Mutational analysis of an antibody Fv designed against ENY2

The target is the transcription and mRNA export factor ENY2 from a flowering plant (Mesangiospermae). The site is almost entirely helical and is formed by two separate stretches of sequence, in which acidic and basic side chains lie among hydrophobic ones.

Target sequence: MSHSHKLVIKRSSMSRPPPPPPTTNKDQQHQNPSLQEINIKLIQSGEKERLKELLRERLLECGWIDEMKALCRAFTRKKGRNNVTVDDLVHVISPKGRASVPNSVKAELLQRIRAFLASTAD

Starting Fv: VH: QVQLQQSGPEDVKPGASVKISCKASGYISDYVSPLWNWVKQSPGKGLEWLAHITTFGLEKYNPSLKSRATLTVDKSSSTVYLELRSLTSEDSSVYYCARYEIISSYSIEHYWGQGTTVTVSS VL: DIVMTQTPSSLPVSLGDQASISCRSSQSLFVPFFGNDLEWYLQKPGQSPKLLIYKASNRFSGVPDRFSGSGSGTDFTLKISRVEAEDLGIYYCFQRLYRPHTFGAGTKLELK

Folding the sequences together gives this model.
């Protein structure tokens, strides 16, 4: 699973049309003008889908799926099986999932983004 | 093409340690995301996954190693090392390295070393 | 540990035969968005293993189209439509979803 970028493209094809460009006033988007430009470059080049595929592969390799299953089981045991909804799990597990991504994975993704931006700055 | 070259055979006594190297040569892109694997094959037996590591330090080990193994990566030389400690006759095997890469075109590459024979004799 | 059960353990063939090798995992290898995390490897005599199939059905680069993988969940099959001499060796299935990652015991494809 997750060894092929081709398959992940289909799964991560939650590609929606990019949001409309923000309505520009002089300082409304200053925290994001370069971030918005970076995101557009990643989307248009296909690099964002490749980064998602790398993330999926690294989450598999680091045991993130096993950890999330364990968190779900622990939460279900604590609340009782009949008292747990999907929304409960999503609400509780999502922040823990984001927090449990190893720093080494974040560093690898960041380096890939930096290398991509350097290659396109010319 | 990338080629993986492993260090030569080892003849050792029980209780000793060995350190096997696996060096990647050939064209290696700055854009690669390598995952290095080690796999054991005992005479007349099948394959056993031992461990994997990324250049960003994401590492996992098979519990069957009983904490007797350490992987290290030298990124500057594209070399990974497997150190096995407290060897017994059960460790007599061929040890393979393999390298999995996610490349920039949404494809994968997968390479194997030639194997390193370790013989533990009493 | 996830047990990967391969059948048969030995498969005698004549060149040109169709060959079929089964691999069953003790737990499902399907994860939404990750797919079926099953690989097939061939180890020819005196050589290192080589990847043939990843994610259950995708042929690795350079693998002839006479090889095909199929199946989902717990039951997987590797087929060779017309066996050639270079196909002889030991075939392994491998799962990477659960740790430790585990191989099947192997299926030796050999001449009758």
């Amino acid at each position: 699973m997750s060894h092929s970028h081709k398959l992940v493209i289909k799964r991560s094809s939650m590609s929606r049309p990019p949001p409309p460009p923000p309505t520009t006033n002089k300082d409304q988007q200053h925290q994001n003008p370069s971030l918005q430009e970076i995101n557009i470059k990643l989307i248009q080049s296909g690099e964002k889908e490749r980064l998602k595929e790398l993330l999926r592969e690294r989450l598999l390799e680091c045991g993130w799926i096993d950890e999330m299953k364990a968190l779900c089981r622990a939460f279900t045991r604590k609340k009782g099986r009949n008292n747990v909804t999907v929304d409960d799990l999503v609400h509780v597990i999502s922040p823990k999932g984001r927090a449990s991504v190893p720093n080494s994975v974040k560093a690898e993704l960041l380096q890939r983004i930096r290398a991509f931006l350097a290659s396109t700055a010319d | 093409q990338v080629q993986l070259q492993q260090s030569g055979p080892e003849d050792v006594k029980p209780g000793a340690s060995v350190k096997i190297s696996c060096k990647a040569s050939g064209y290696i892109s700055d854009y690669v995301s390598p995952l290095w694997n080690w796999v054991k094959q005992s005479p007349g037996k099948g394959l056993e996954w031992l461990a994997h590591i990324t250049t960003f330090g994401l590492e996992k080990y098979n519990p069957s190693l009983k904490s007797r193994a350490t992987l290290t990566v030298d990124k500057s030389s594209s070399t990974v090392y497997l150190e096995l400690r407290s060897l017994t006759s059960e460790d007599s095997s061929v040890y393979y390295c393999a390298r999995y890469e996610i490349i920039s075109s949404y494809s994968i590459e997968h390479y194997w070393g030639q194997g390193t024979t370790v013989t533990v004799s009493s | 540990d996830i047990v990967m059960t391969q059948t048969p353990s030995s498969l005698p063939v004549s060149l040109g035969d169709q060959a079929s090798i089964s691999c069953r995992s003790s737990q499902s290898l399907f994860v939404p968005f990750f797919g079926n995390d099953l690989e097939w490897y061939l180890q020819k005599p005196g050589q290192s293993p080589k990847l043939l199939i990843y994610k259950a059905s995708n042929r690795f680069s350079g693998v002839p189209d006479r090889f095909s993988g199929s199946g989902s969940g717990t039951d997987f099959t590797l087929k060779i439509s017309r066996v050639e001499a270079e196909d002889l060796g030991i075939y392994y299935c491998f799962q990477r979803l659960y740790r430790p990652h585990t191989f099947g015991a192997g299926t030796k494809l050999e001449l009758k």

All structures are computed, and every statement about binding is a prediction from the score of a modeled interface, not a measurement. Residues are numbered sequentially along each chain rather than by an antibody scheme. Binder residues are marked heavy or light, and unmarked residues belong to the target.

Heavy Tyr31Asn/Ile108Arg scores above the starting design and becomes the running best. In CDR-H1, heavy Tyr31 rests against Ala115 and Phe116, whereas the asparagine keeps Ala115 and hydrogen-bonds to Arg112. In CDR-H3, heavy Ile108 has no stable contact, but the arginine forms salt bridges with Glu53 and Glu57. Heavy Ser33 also gains a hydrogen bond and packing with Glu108, and heavy Ile103 a backbone hydrogen bond with Arg50. A positive charge beside two glutamates plausibly helps, although neither mutation is tested alone.

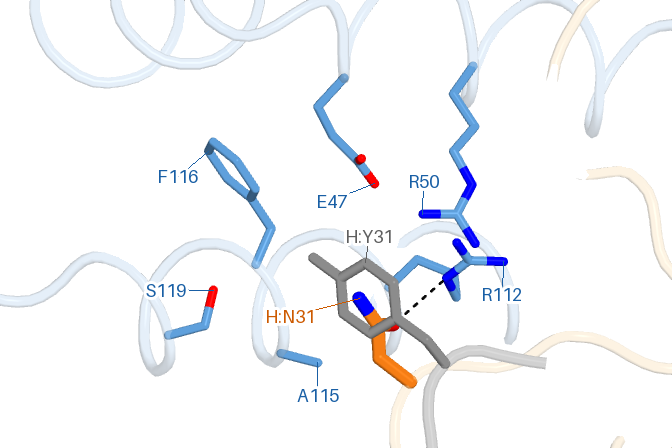
Heavy Tyr31Asn near Arg112, Ala115 and Phe116, with the old side chain gray, the new one orange and target residues blue. Each close-up shows one of several predicted models, with close polar atoms joined by dashes; the text follows the consensus of the predictions, so the two can differ.

Heavy Asn31Ser/Ser33Val/Phe56Leu comes out far behind the running best in the prediction. The variant cannot be placed reliably on the target, so only the old contacts offer an explanation. Heavy Ser33 hydrogen-bonds to Glu108 and Arg112, which a valine side chain cannot do. Heavy Phe56 covers Ser104, Ala107, Glu108 and Gln111, a broad patch for leucine to fill, and shortening heavy Asn31 may break its bond to Arg112. Any of these could contribute.

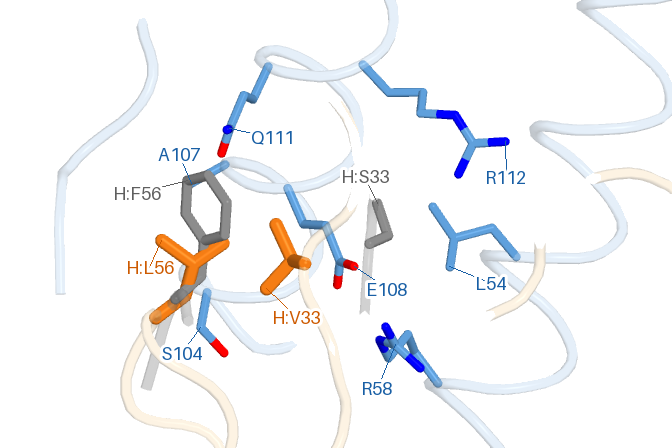
Heavy Ser33Val/Phe56Leu with Leu54, Arg58, Ser104, Ala107, Glu108, Gln111 and Arg112.

Heavy Ser105Pro with light Asp37Gln/Arg99Met is predicted to improve binding greatly, and all three mutations are carried forward. Each turns a marginal contact into a closer one. Heavy Pro105 lies against Glu49 and Glu53, where the serine only grazes Glu53. Light Gln37 settles against Leu60, a hydrophobic neighbor that may prefer a longer, neutral side chain to aspartate. Light Arg99 merely brushes Cys62 and Gly63, while the methionine packs against Glu61 and makes a backbone hydrogen bond with Asp66. The joint gain comes even though heavy Asn31 loses its bond to Arg112, heavy Ile103 its bond to Arg50, and heavy Ser33 its packing with Glu108.

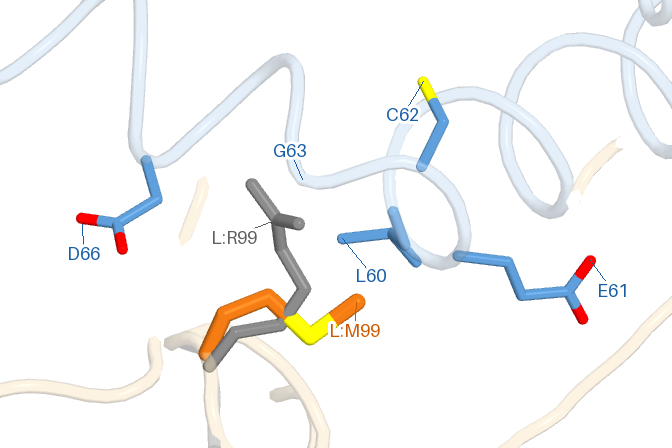
Light Arg99Met near Glu61, Cys62, Gly63 and Asp66, with the old binder superimposed on the new pose.

Heavy Ser33Gln with light Lys55His/Arg96Leu is far inferior by the score and yields no dependable pose. In the running best, light Lys55 forms a salt bridge with Glu53, and light Arg96 with Glu57 and Glu61. A mostly neutral histidine and a nonpolar leucine would give up this charge pairing, while glutamine may be too long to reproduce the bonds of heavy Ser33.

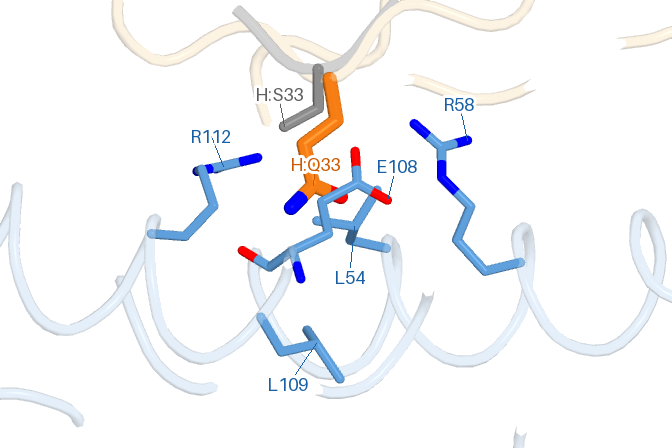
Heavy Ser33Gln, overlaid on the earlier pose, among Leu54, Arg58, Glu108 and Arg112.

Heavy Pro34Glu/Leu35His with light Phe34Met scores far below the running best. Heavy Pro34 only skims Arg58; the glutamate gains a backbone hydrogen bond there but brings its negative charge close to Glu108. Heavy His35 retains the leucine's packing with Glu61 and adds a hydrogen bond. Light Met34 keeps Arg56 and Leu60 and reaches Glu57, but loses the ring's contacts with Leu59 and Ile65. Light Leu97 gains contact with Leu60, while the backbone bonds of heavy Ser33 and light Met99 disappear. Repulsion and these losses may together outweigh the new contacts.

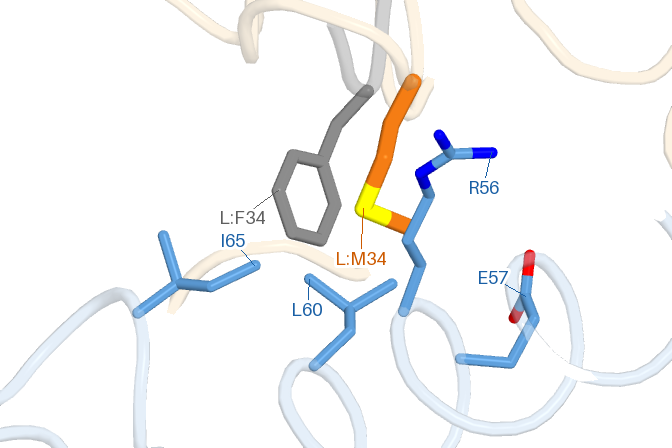
Light Phe34Met beside Arg56, Glu57, Leu60 and Ile65, with the old binder superimposed on the new pose.

Heavy Pro34Leu alone is predicted to impair binding severely, and the model finds no convincing placement. The proline's faint contact with Arg58 does not explain so large an effect. Its ring restricts the backbone and may hold the neighboring heavy Ser33 in position, which would also fit the result with glutamate.

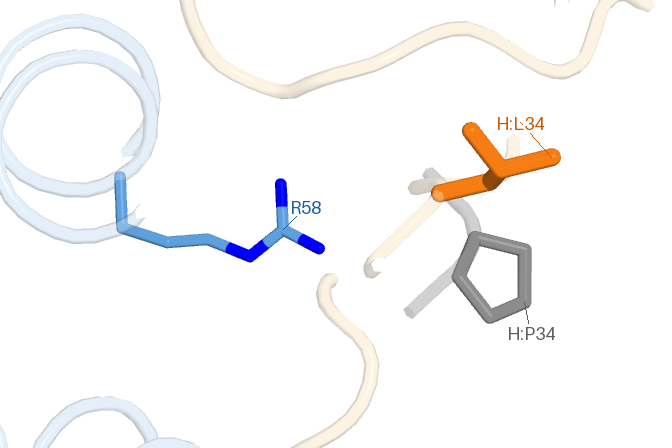
Heavy Pro34Leu next to Arg58, overlaid on the earlier pose.

Heavy Ser33Arg falls far behind in the prediction, with its pose unresolved. The serine sits against Leu54, makes a backbone hydrogen bond with Arg58, and bonds to Glu108 and Arg112, thereby linking both stretches of the site. Arginine is probably too bulky here, and it would add positive charge near two target arginines.

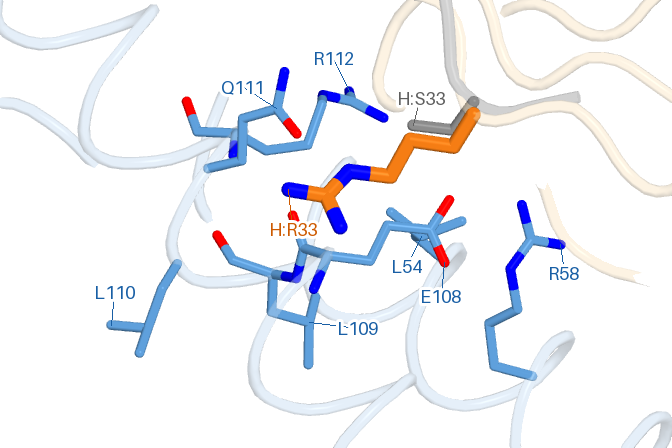
Heavy Ser33Arg on the earlier pose, with Leu54, Arg58 and Glu108 through Arg112.

Heavy Arg108Tyr with light Val31Leu scores far below the running best and gives no reliable complex. Tyrosine cannot replace the salt bridges from heavy Arg108 to Glu53 and Glu57. Light Val31 already touches Ile65, so the larger leucine could crowd it. The two effects cannot be separated.

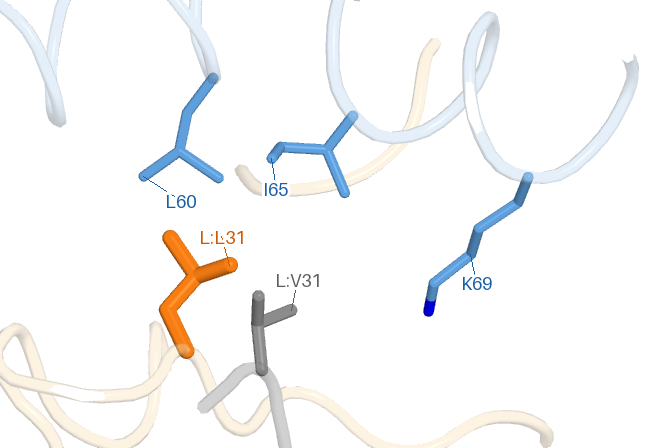
Light Val31Leu near Leu60, Ile65 and Lys69, overlaid on the earlier pose.

Heavy Pro105Lys scores about level with the running best, which keeps its proline. Packing against Glu49 and Glu53 gives way to a glancing contact with Glu53, and the lysine forms no salt bridge despite its acidic neighbors. The proline's packing therefore appears dispensable.

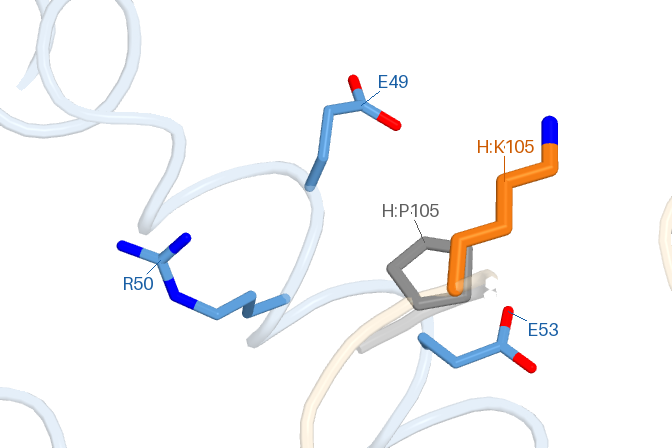
Heavy Pro105Lys beside Glu49, Arg50 and Glu53.

Heavy Ser33Thr is far inferior to the running best by the score, with no trustworthy pose. Threonine retains a hydroxyl that could bond to Glu108 and Arg112 as the serine's does, and adds only a methyl group. Its result suggests that the space or the loop geometry admits little beyond serine, consistent with the valine, glutamine and arginine variants.

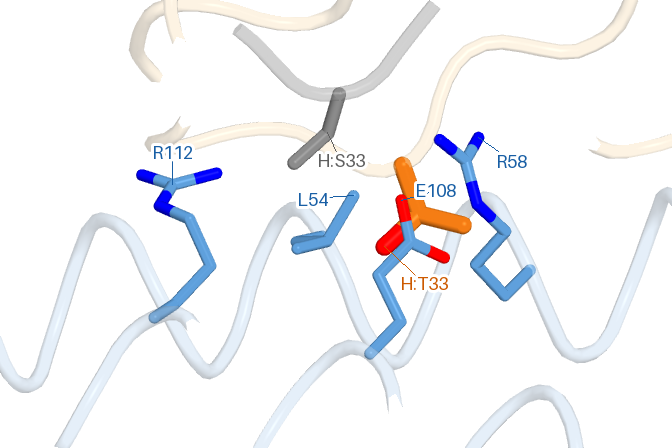
Heavy Ser33Thr on the earlier pose, among Leu54, Arg58, Glu108 and Arg112.

Light His101Phe comes out ahead in the prediction and is carried into the running best. The histidine, in CDR-L3, has no persistent target contact, and the phenylalanine only brushes Leu60 and Glu61. Nearby, light Tyr98 gains packing against Ile65, and light Gln27 replaces it as the hydrogen-bond partner of Lys69. The benefit may thus be indirect, with the nonpolar ring adjusting how the light-chain loops sit.

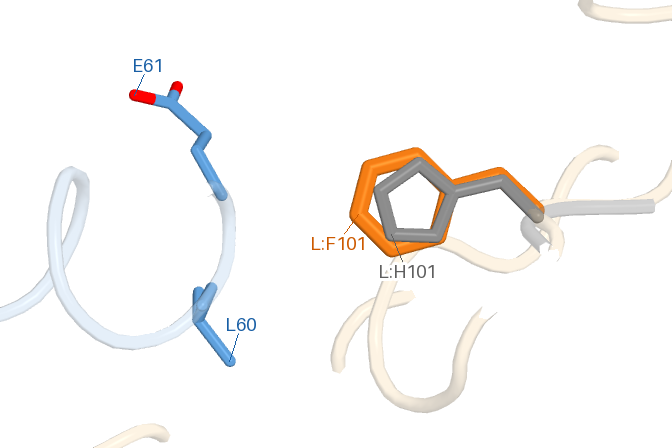
Light His101Phe next to Leu60 and Glu61.

Heavy Ser29Asp/Ile102Val is predicted to impair binding greatly. Neither residue at heavy position 29 holds a target contact, and the valine meets Glu53 and Glu57 as the isoleucine does, so local contacts do not explain the drop. The pose shifts, however, separating heavy Leu58 from Glu61 and light Tyr98 from Ile65, and breaking the bond from light Gln27 to Lys69.

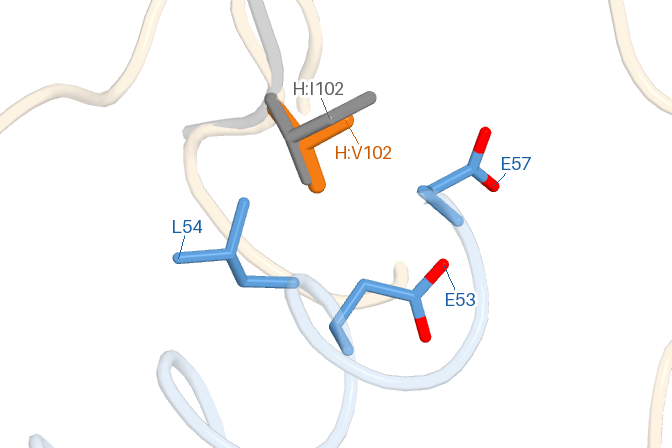
Heavy Ile102Val with Glu53, Leu54 and Glu57.

Heavy Ile102Val/Ile103Leu also scores far below the running best. Heavy Ile102 lies against Glu53 and Glu57 and heavy Ile103 grazes Arg50, but neither replacement keeps a stable contact. The binder moves, losing the salt bridge from heavy Arg108 to Glu57 and the same light-chain contacts with Ile65 and Lys69. Even conservative changes in this part of CDR-H3 appear able to disturb the wider interface.

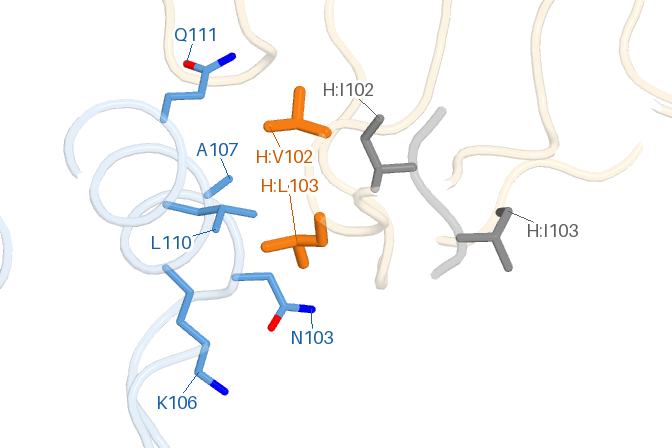
Heavy Ile102Val/Ile103Leu with target Asn103, Lys106, Ala107, Leu110 and Gln111, the old binder superimposed on the new pose.

Heavy Ile103Leu by itself comes out far behind in the prediction and has no well-defined pose. This mutation is thus sufficient for a large loss, which the isoleucine's slight contact with Arg50 does not explain. Branching next to the backbone may help maintain the shape of the loop.

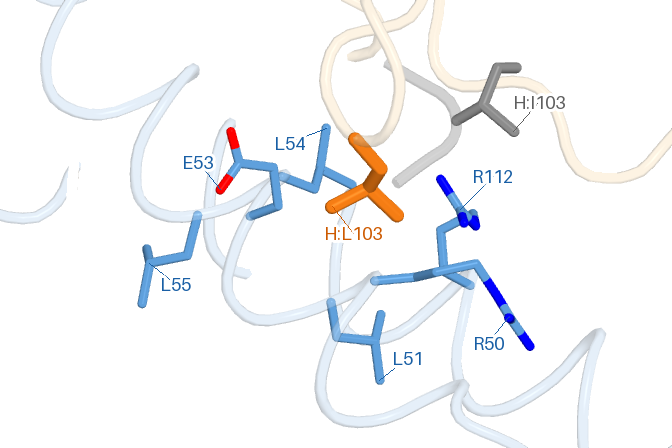
Heavy Ile103Leu near Arg50, Glu53 and Leu54, overlaid on the earlier pose.

The best design overall combines heavy Tyr31Asn/Ser105Pro/Ile108Arg with light Asp37Gln/Arg99Met/His101Phe. It scores far above the start, and its interface is modeled with confidence.

Final Fv: VH: QVQLQQSGPEDVKPGASVKISCKASGYISDNVSPLWNWVKQSPGKGLEWLAHITTFGLEKYNPSLKSRATLTVDKSSSTVYLELRSLTSEDSSVYYCARYEIISPYSREHYWGQGTTVTVSS VL: DIVMTQTPSSLPVSLGDQASISCRSSQSLFVPFFGNQLEWYLQKPGQSPKLLIYKASNRFSGVPDRFSGSGSGTDFTLKISRVEAEDLGIYYCFQRLYMPFTFGAGTKLELK

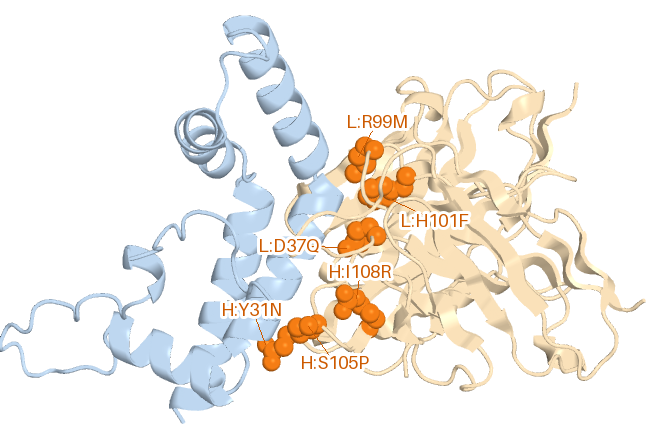
The final complex, with the target pale blue, the binder pale orange and side chains that differ from the start as orange spheres.

The predictions favor a binder that meets Glu53, Glu57 and Glu61 with positive side chains, here heavy Arg108, light Lys55 and light Arg96. Around Leu60 and Ile65 they favor uncharged packing from light Phe34, Gln37, Leu97, Tyr98 and Met99, with light Phe101 nearby. On the other stretch of the site, the best design keeps the aromatic heavy Phe56 against Ala107 and Gln111, and the small hydroxyl side chain of heavy Ser33 bonded to Glu108 and Arg112. Heavy position 105 accepts proline or lysine. Single mutations argue against enlarging heavy Ser33 or putting leucine in place of heavy Pro34 or heavy Ile103, although the latter two scarcely contact the target. Combined mutations suggest, less directly, avoiding the loss of salt bridges or of the rings of heavy Phe56 and light Phe34, a negative charge near Glu108, and a shorter side chain at heavy Ile102.